Q: Which surface of the target does this binder cover, and what are the starting sequences?

A: The target is a bacterial thioredoxin, a small protein that reduces disulfide bonds through a Cys-Gly-Pro-Cys motif. The binder is an antibody Fv that sits over the edge of that active site: an exposed tryptophan, the start of the neighbouring helix, and two nearby loops, one of them acidic. Every structure and every outcome discussed here comes from computation, not from a laboratory measurement.

Q: Here are the two partners. Residues are numbered sequentially along each chain, with H: and L: marking the binder's heavy and light chains.

Target, thioredoxin: MGNFATDVTDAAFESNVLGSDKPVLVDFWAEWCGPCRMIAPSVEAVAEEFKGRASFYKMNVDENPVVPDKFGIRGIPTLILFKGGVEQERIVGAVSREAIAKVVGKYAGTAEAAA

Starting binder, the first template: VH: EVQLQESGPSLVKPSQTLSLTCSVTGDSAGRRAWSWIRKFPGNKLEYMGYIDVFDNTEYHPSLKSRISITRDTSKNQHYLQLSSVTTEDTATYYCANPSLDYWGEGTLVTVSA VL: DIVLTQSPATLSVTPGDSVSLSCRASQSLGKELHWYQQKSHESPRLLIKYANTLESGIPSRFSGSGSGTDFTLSINSVETEDFGMYFCQQALTNLLTFGGGTKLEIK

Predicted complex (target, then binder):
């Protein structure tokens, strides 16, 4: 696992994700999901690229049933982009690093945005 | 402590439906994704399929027309139904989590006239 | 379909011998291969995840290697408790598949 996308639980979701003042990408996954493991390096790479401009979490759906049900998740991997406490976009299924970066970039700007 | 326990008949006649129950107790309360595996005489293992937290199922292609995996979350139970059995379905049946980190004790089912 | 071919089918050894068990995949798995041990009258037990990661509680005499299509389980100095069946299992797809197994038995 990487260092830039961190675990989030049902209990912490509201404060960490919905309460964030930054765009937040959440990766919904489970250990049994091969495609989830295939995209994990891409999510981590994008999380490193957007460090400080967006936050990245991953939620294990086997251990955290409340949030996935609330947001109507019907399959994994699913990536949801939140901003201002509201879902903005979602990607269902395995996708490229570039597709993930494109979605995050819409809400956080480019990787070269001024500090 | 996670406990998985298979239950059901040990003998089933050809053409009948094999029905097994997996009961889950202990620290896995709240988990909803489970799988079924069988081991044939001769030590061959077959991953029969799984049900995920969203009620989606995926089954081994050779079983797709005959298999059903369901669950009852209020009872912490998962079920296997395999229709139209033959003697070739004689095996030890296990329930497990989908990634096979932990397994039930297994139950031998013999299909014989 | 991903086919896993294990060899040899049976391996007869004396306690103290070192052995290697082979698993070959019909397509590249990267590192998505696990190893299980099953002793008589027991359920399978996970030994190695992701080709080479030893599970907690598994003796260090067990090790795994390989990637892609060629994988090896090694047992350094076999002990009497090690006799039984060994299976490889691919985890690349959601419908998992197993090798045919290697029986490790006392000579």
């Amino acid at each position: 696992m990487g260092n830039f996308a961190t675990d989030v639980t049902d209990a912490a979701f509201e404060s960490n994700v919905l309460g964030s003042d930054k765009p937040v990408l959440v990766d919904f996954w489970a250990e049994w999901c091969g495609p989830c493991r295939m995209i994990a390096p891409s999510v981590e790479a994008v999380a490193e690229e957007f460090k400080g401009r967006a936050s990245f979490y991953k939620m294990n759906v086997d251990e955290n049933p409340v949030v996935p049900d609330k947001f109507g998740i019907r399959g994994i991997p699913t990536l949801i982009l939140f901003k201002g406490g509201v879902e903005q976009e979602r990607i269902v299924g395995a996708v490229s690093r570039e597709a993930i970066a494109k979605v995050v970039g819409k809400y956080a700007g480019t990787a070269e945005a001024a500090a | 402590e996670v406990q998985l326990q298979e239950s059901g008949p040990s003998l089933v006649k050809p053409s009948q439906t094999l029905s097994l129950t997996c009961s889950v107790t202990g620290d896995s309360a709240g988990r909803r994704a489970w799988s079924w595996i069988r081991k044939f005489p001769g030590n061959k293992l077959e991953y029969m399929g799984y049900i995920d937290v969203f009620d989606n199922t995926e089954y081994h292609p050779s079983l797709k027309s005959r298999i059903s995996i369901t669950r009852d979350t209020s009872k912490n139970q998962h079920y296997l139904q395999l229709s139209s059995v033959t003697t070739e379905d004689t095996a030890t049946y296990y329930c497990a989590n989908p990634s096979l980190d932990y397994w039930g004790e297994g139950t031998l089912v013999t299909v014989s006239a | 379909d991903i086919v896993l071919t294990q060899s040899p089918a049976t391996l007869s050894v004396t306690p103290g011998d070192s052995v290697s068990l082979s698993c070959r995949a019909s397509q590249s798995l990267g590192k998505e291969l696990h190893w299980y041990q099953q002793k008589s009258h027991e359920s399978p037990r996970l030994l190695i995840k992701y080709a080479n990661t030893l599970e907690s509680g598994i003796p260090s005499r067990f090790s795994g290697s390989g990637s892609g299509t060629d994988f090896t389980l090694s047992i350094n100095s076999v002990e009497t408790e090690d006799f039984g069946m060994y299976f490889c299992q691919q985890a690349l797809t959601n419908l998992l598949t197993f090798g045919g197994g290697t029986k490790l038995e006392i000579k």

A: In the starting model, the heavy chain does most of the covering. H:F54 in CDR-H2 lies against target residues V61, I73, R74, G75 and I76, and H:V53 beside it touches V61 and D62. H:D52, H:P98 and H:S99 gather around target W32, while the side chain of H:N56 hydrogen-bonds to the backbone of R74. The light chain holds target R37: L:E32 through a salt bridge, L:Y50 by contact, and L:A91 through a backbone hydrogen bond. L:Y50 also hydrogen-bonds to target E31.

Q: Take H:S99T first. The site is in CDR-H3, and the replacement adds one methyl group while keeping the hydroxyl. How does the candidate do?

A: It is superior by the score, so T99 enters the template. S99 rests on target W32 alone, whereas T99 reaches both W32 and E31. The likely reason is size: the extra methyl gives the side chain a little more surface to bury.

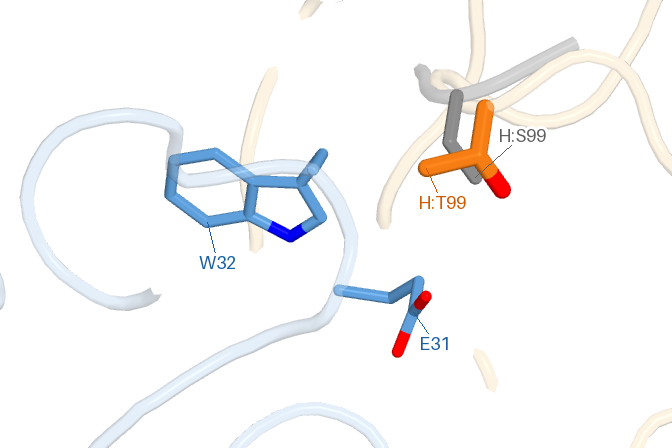
Close-up of H:S99T with target residues E31 and W32; the old side chain is gray, the new one orange and the target blue. Only one of the repeated predictions is pictured each time, with dashes for its possible hydrogen bonds; some don't hold up in repeat predictions, and the text doesn't count them.

Q: On that template, what does H:R32T do? It swaps a long, charged side chain in CDR-H1 for a short, neutral one.

A: Predicted affinity falls, and the template stays as it is. R32 lies against target P65, and T32 has no lasting contact with the target. The neighbouring H:R31 also loses its salt bridge with target E63. A plausible reading is that threonine is too short to replace the arginine's reach, and that this acidic loop misses the positive charge.

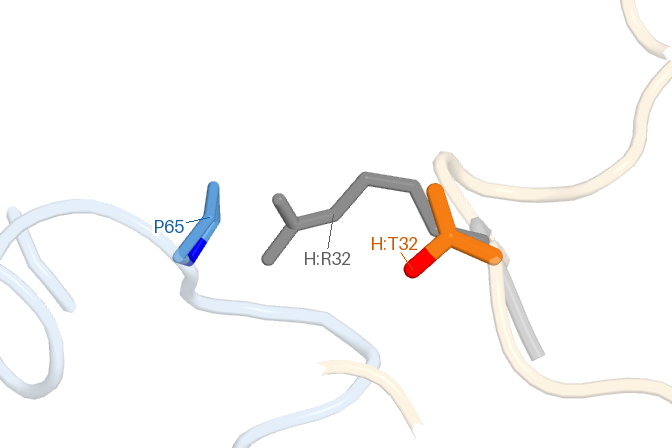
Close-up of H:R32T with target residue P65.

Q: Next comes a pair, H:D52S + L:E32H. One replacement is in CDR-H2, the other in CDR-L1, and both remove an acid. What is the result?

A: Computed binding goes down by a large margin, so the template is unchanged. S52 still touches target W32, as D52 does. On the light chain, E32 has a salt bridge with target R37, and H32 keeps only a marginal contact there. The H:R31 salt bridge with E63 goes too, although L:L92 gains a backbone hydrogen bond to R37. Losing the acid opposite R37 may be costly, but the pair does not show how the blame divides.

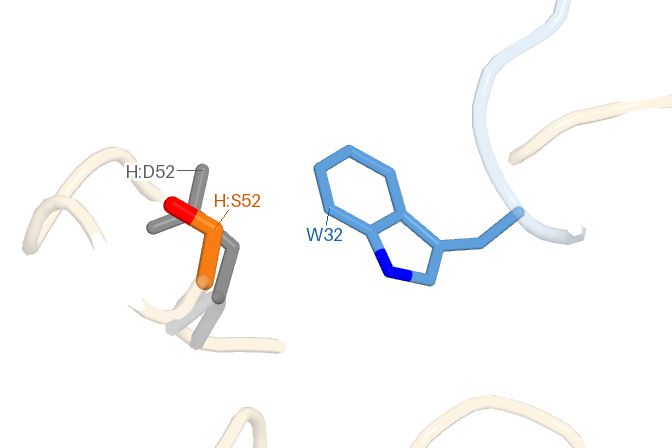
Close-up of H:D52S with target residue W32.

Q: What about H:R31K + H:V53P? The first keeps the positive charge in CDR-H1, and the second puts a rigid proline into CDR-H2.

A: Predicted affinity is essentially unchanged, and the template is kept. R31 has a salt bridge with target E63, while K31 only grazes V61. V53 sits against V61 and D62, while P53 shifts to W32. H:A33 gains a backbone hydrogen bond to D62. These gains and losses may roughly cancel.

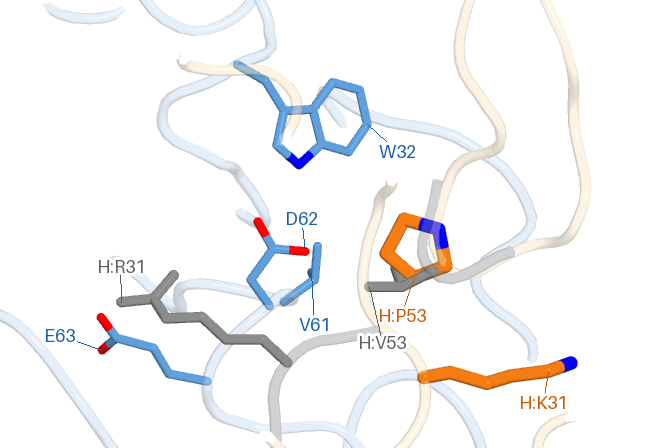
Close-up of H:R31K + H:V53P with target residues W32, V61, D62 and E63.

Q: And H:E58D + H:T99S? One shortens an acid in CDR-H2, and the other takes position 99 back to serine.

A: The candidate is inferior by the score, and T99 remains in the template. Position 58 has no lasting target contact with either acid. T99 lies against target E31 and W32, but S99 has only a faint touch on E31. The loss of the methyl is the likelier cause, in keeping with the earlier gain from serine to threonine, though the pair alone cannot prove it.

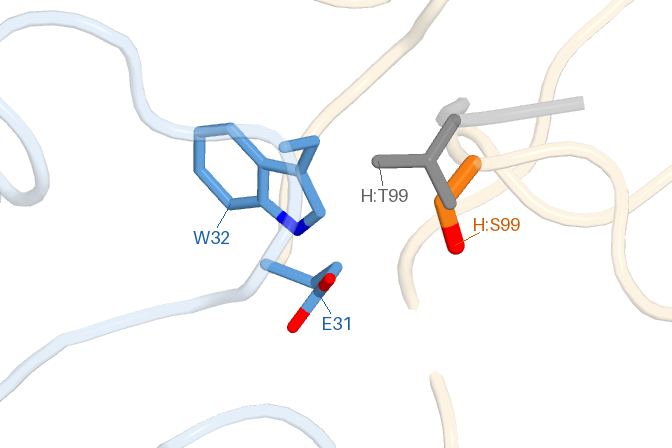
Close-up of H:T99S with target residues E31 and W32.

Q: Now H:T99H, which puts a larger, aromatic ring at the same CDR-H3 position. Where does that leave the candidate?

A: This replacement is expected to reduce affinity, so the template still carries T99. The contacts do not explain why. H99 touches E31 and W32 just as T99 does, and L:Y50 even gains a hydrogen bond to target R37.

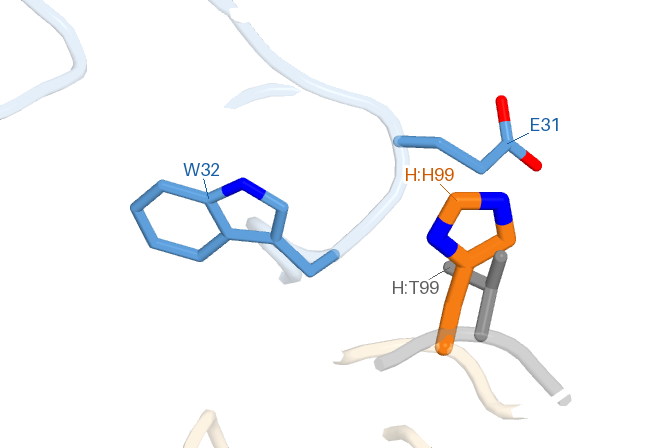
Close-up of H:T99H with target residues E31 and W32.

Q: What happens with H:V53A, a plain trimming of the side chain in CDR-H2?

A: Predicted affinity decreases, and V53 stays. The valine sits against target V61 and D62, while the alanine only skims them. The smaller side chain probably leaves too little nonpolar surface to cover V61.

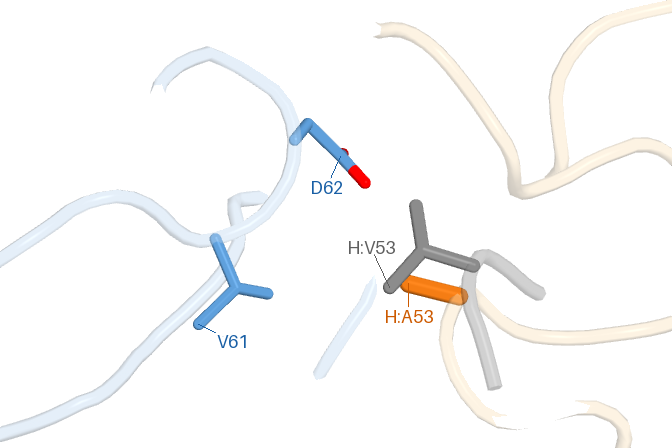
Close-up of H:V53A with target residues V61 and D62.

Q: Consider H:P98E, which brings a negative charge into CDR-H3.

A: Computed binding goes down sharply, and the template does not move. P98 lies against target W32; for E98 the model gives no trustworthy placement, so its contacts cannot be read. One inference is charge: target E31 and D62 make this an acidic neighbourhood, a poor setting for another acid.

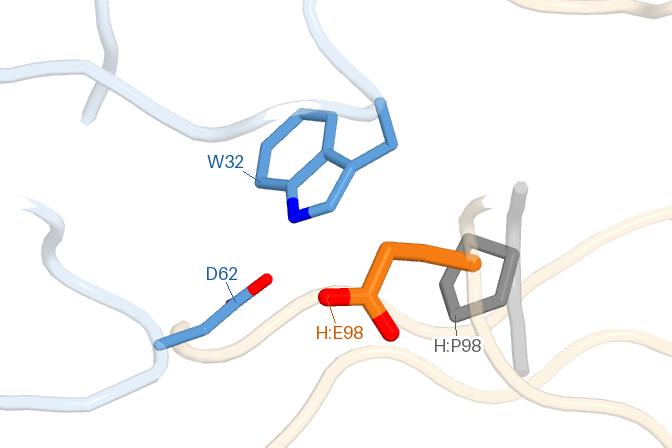
Close-up of H:P98E, laid onto the earlier design's pose, with target residues W32 and D62.

Q: H:F54Y adds a single hydroxyl to the aromatic ring in CDR-H2. How does it fare?

A: It is far inferior by the score, and F54 is retained. F54 touches V61, I73, R74, G75 and I76 on the target, whereas Y54 has no reliable modelled position. The added polar group may be unwelcome among those largely nonpolar neighbours.

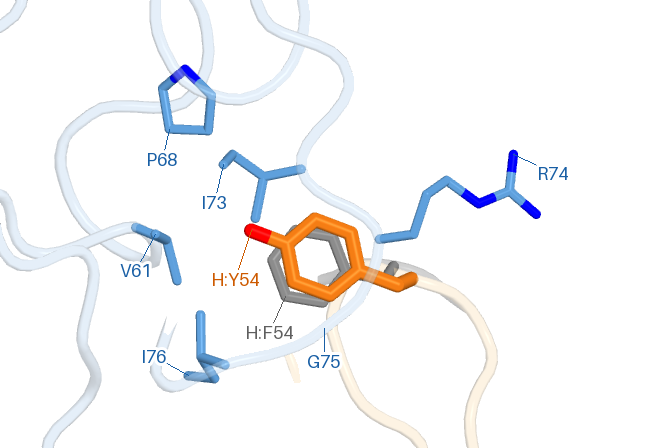
Close-up of H:F54Y with target residues V61, P68, I73, R74, G75 and I76.

Q: H:V53P has been seen only alongside a change at H:R31. What does it do alone?

A: There is no real shift in predicted affinity, and the template keeps V53. The proline again leaves V61 and D62 for target W32, and this time the H:R31 salt bridge with E63 disappears even though R31 itself is untouched. One nonpolar contact seems to stand in for another.

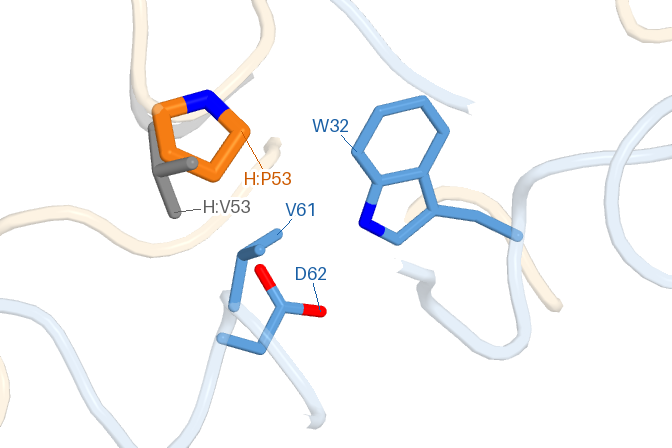
Close-up of H:V53P with target residues W32, V61 and D62.

Q: Then H:F54Y + H:P98I, with tyrosine in CDR-H2 and a greasy, branched side chain in CDR-H3?

A: The pair is expected to reduce affinity greatly, so neither replacement is adopted. F54's broad contact and P98's contact with W32 are both replaced by side chains the model cannot place with confidence. Tyrosine at 54 does equally badly alone, which leaves the effect of I98 unknown.

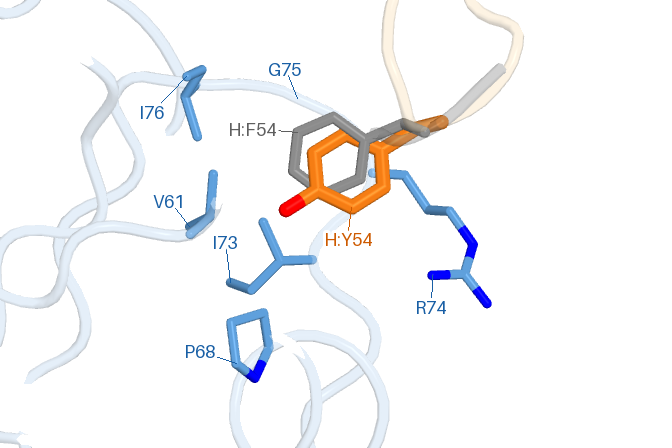
Close-up of H:F54Y with target residues V61, P68, I73, R74, G75 and I76.

Q: What of H:R32F + H:D52V, which trades two charged side chains, one in CDR-H1 and one in CDR-H2, for nonpolar ones?

A: Predicted affinity falls a long way, and the template holds. R32 lies against target P65 and D52 against W32; neither F32 nor V52 has a dependable position. Removing the positive charge near an acidic loop may hurt, but nothing here separates the two replacements.

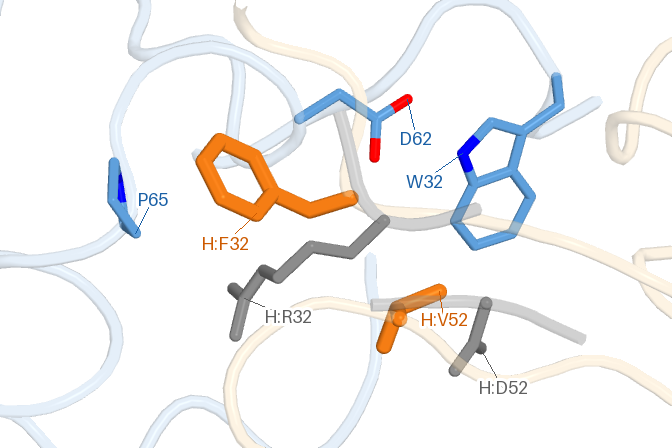
Close-up of H:R32F + H:D52V with target residues W32, D62 and P65.

Q: H:P98K returns to CDR-H3, this time with a long, positively charged side chain. What is the outcome?

A: Predicted affinity increases, and K98 joins T99 in the template. K98 keeps the contact with target W32 that P98 has. Around it, H:R31 gives up its salt bridge with E63 and rests on P65, H:V53 loses its hold on V61, and L:L92 gains contact with M38. A positive charge may suit the acidic surroundings that glutamate did not, though no salt bridge from K98 is seen.

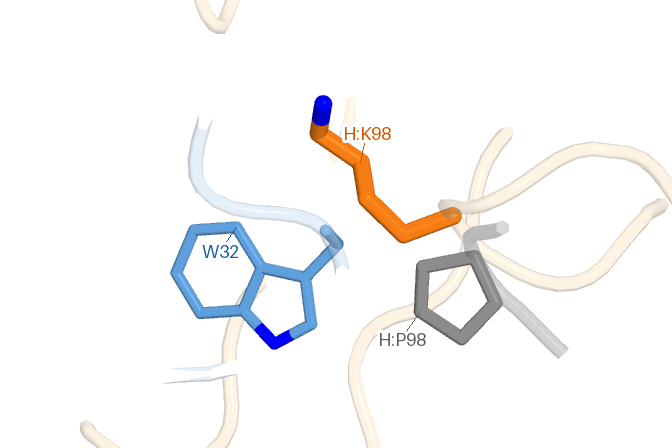
Close-up of H:P98K with target residue W32.

Q: On this newer template, what does H:R32K do, swapping one positive side chain in CDR-H1 for another?

A: Computed binding stays level, and R32 remains. In this template R32 only brushes target D62. K32 forms a salt bridge with E63, and H:V53 regains contact with D62. Keeping the charge probably keeps most of what matters, and the new salt bridge brings no visible gain.

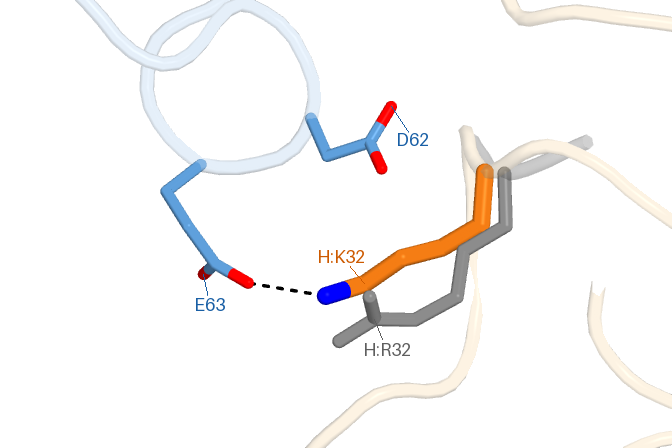
Close-up of H:R32K with target residues D62 and E63.

Q: And H:D52I, an acid replaced by a nonpolar side chain in CDR-H2?

A: The score barely moves, so D52 stays. I52 touches target W32 as D52 does, and H:Y50 joins it there. H:N56 gains contact with R74, but H:F54 gives up R74, G75 and I76 in exchange for P68. The extra nonpolar contact at W32 may be offset by the looser fit of F54.

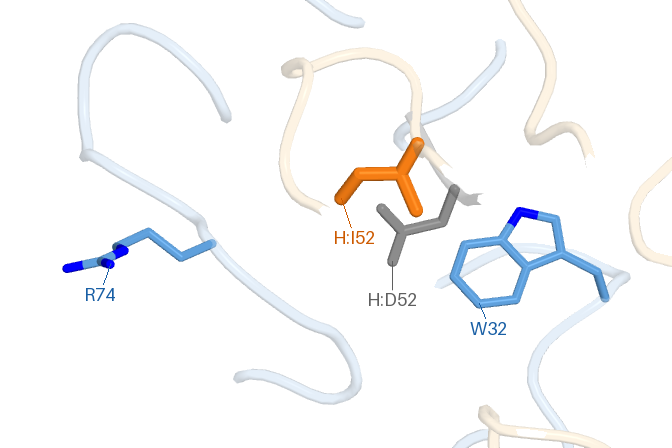
Close-up of H:D52I with target residues W32 and R74.

Q: Now H:V53N + H:D101Y. The first puts a polar amide in CDR-H2, and the second replaces an acid in CDR-H3 with a large aromatic side chain.

A: The pair is expected to enhance affinity, and both replacements enter the template. V53 has only a weak touch on V61 and D62, while N53 hydrogen-bonds to target W32 and D62. D101 has no lasting contact, while Y101 both hydrogen-bonds to E31 and lies against it. New polar contacts at both sites could account for the gain, but the two shares cannot be told apart.

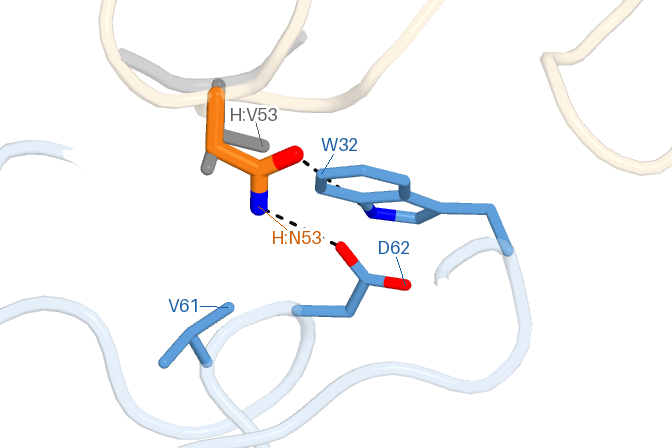
Close-up of H:V53N with target residues W32, V61 and D62.

Q: What does H:N53E do? It is close to asparagine in size but carries a negative charge.

A: Predicted affinity drops, and N53 is kept. E53 still hydrogen-bonds to target W32 and rests against it, but the hydrogen bond to D62 is gone. Two negative charges now sit near each other, and their repulsion is the probable cost.

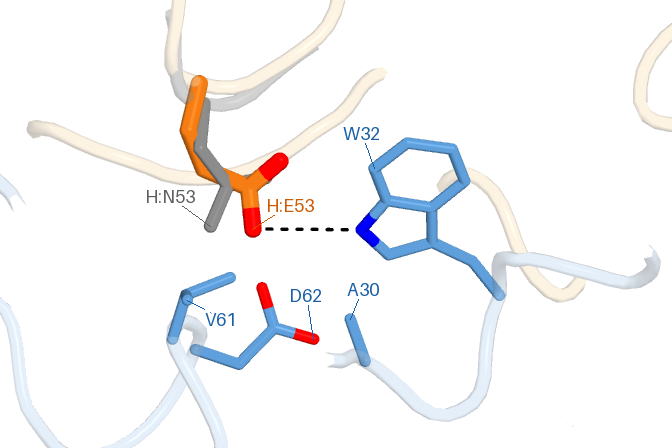
Close-up of H:N53E with target residues A30, W32, V61 and D62.

Q: And H:N53H, with a polar ring at the same place?

A: It is much inferior by the score, and the template stands. H53 lies against target V61, and both of N53's hydrogen bonds, to W32 and D62, are lost. The larger ring apparently does not reproduce the amide's polar contacts.

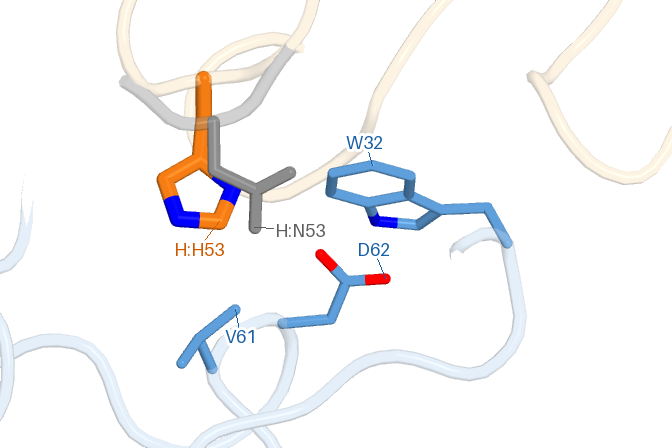
Close-up of H:N53H with target residues W32, V61 and D62.

Q: Which design is best overall, then?

A: The template carrying H:S99T, H:P98K and H:V53N + H:D101Y. It scores far above the starting design, and its interface is modelled with confidence.

Final binder: VH: EVQLQESGPSLVKPSQTLSLTCSVTGDSAGRRAWSWIRKFPGNKLEYMGYIDNFDNTEYHPSLKSRISITRDTSKNQHYLQLSSVTTEDTATYYCANKTLYYWGEGTLVTVSA VL: DIVLTQSPATLSVTPGDSVSLSCRASQSLGKELHWYQQKSHESPRLLIKYANTLESGIPSRFSGSGSGTDFTLSINSVETEDFGMYFCQQALTNLLTFGGGTKLEIK

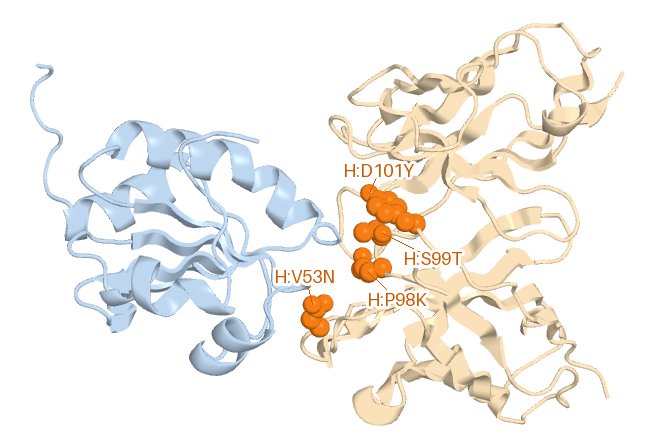
The whole final complex, with the target in pale blue, the binder in pale orange and the side chains that differ from the start as orange spheres.

Q: What does this target want from a binder?

A: The predictions favor a nonpolar aromatic at H:54, where phenylalanine covers V61 and the I73 to I76 loop; tyrosine fails there both times. At H:53 they favor a small amide that can hydrogen-bond to W32 and D62, though asparagine's gain came together with Y101. Valine and proline are serviceable at that position, while alanine, glutamate and especially histidine are worse.

Around W32 and E31, they favor lysine at H:98 and warn against glutamate. Threonine suits H:99 better than serine or histidine. Tyrosine at H:101 looks useful beside E31, with its own share unproven.

H:32 does well with a positive side chain, arginine or lysine, facing the acidic loop, and threonine is poorer. H:52 tolerates aspartate or isoleucine; its serine and valine versions were tried only in pairs that did badly. On the light chain, an acid at L:32 matches R37, but its replacement was also tested only in a pair. H:N56, L:Y50 and L:A91 hold steady contacts and were never varied, so keeping them is the cautious choice. Above all, avoid adding negative charge near E31 and D62, and avoid polar additions where F54 sits.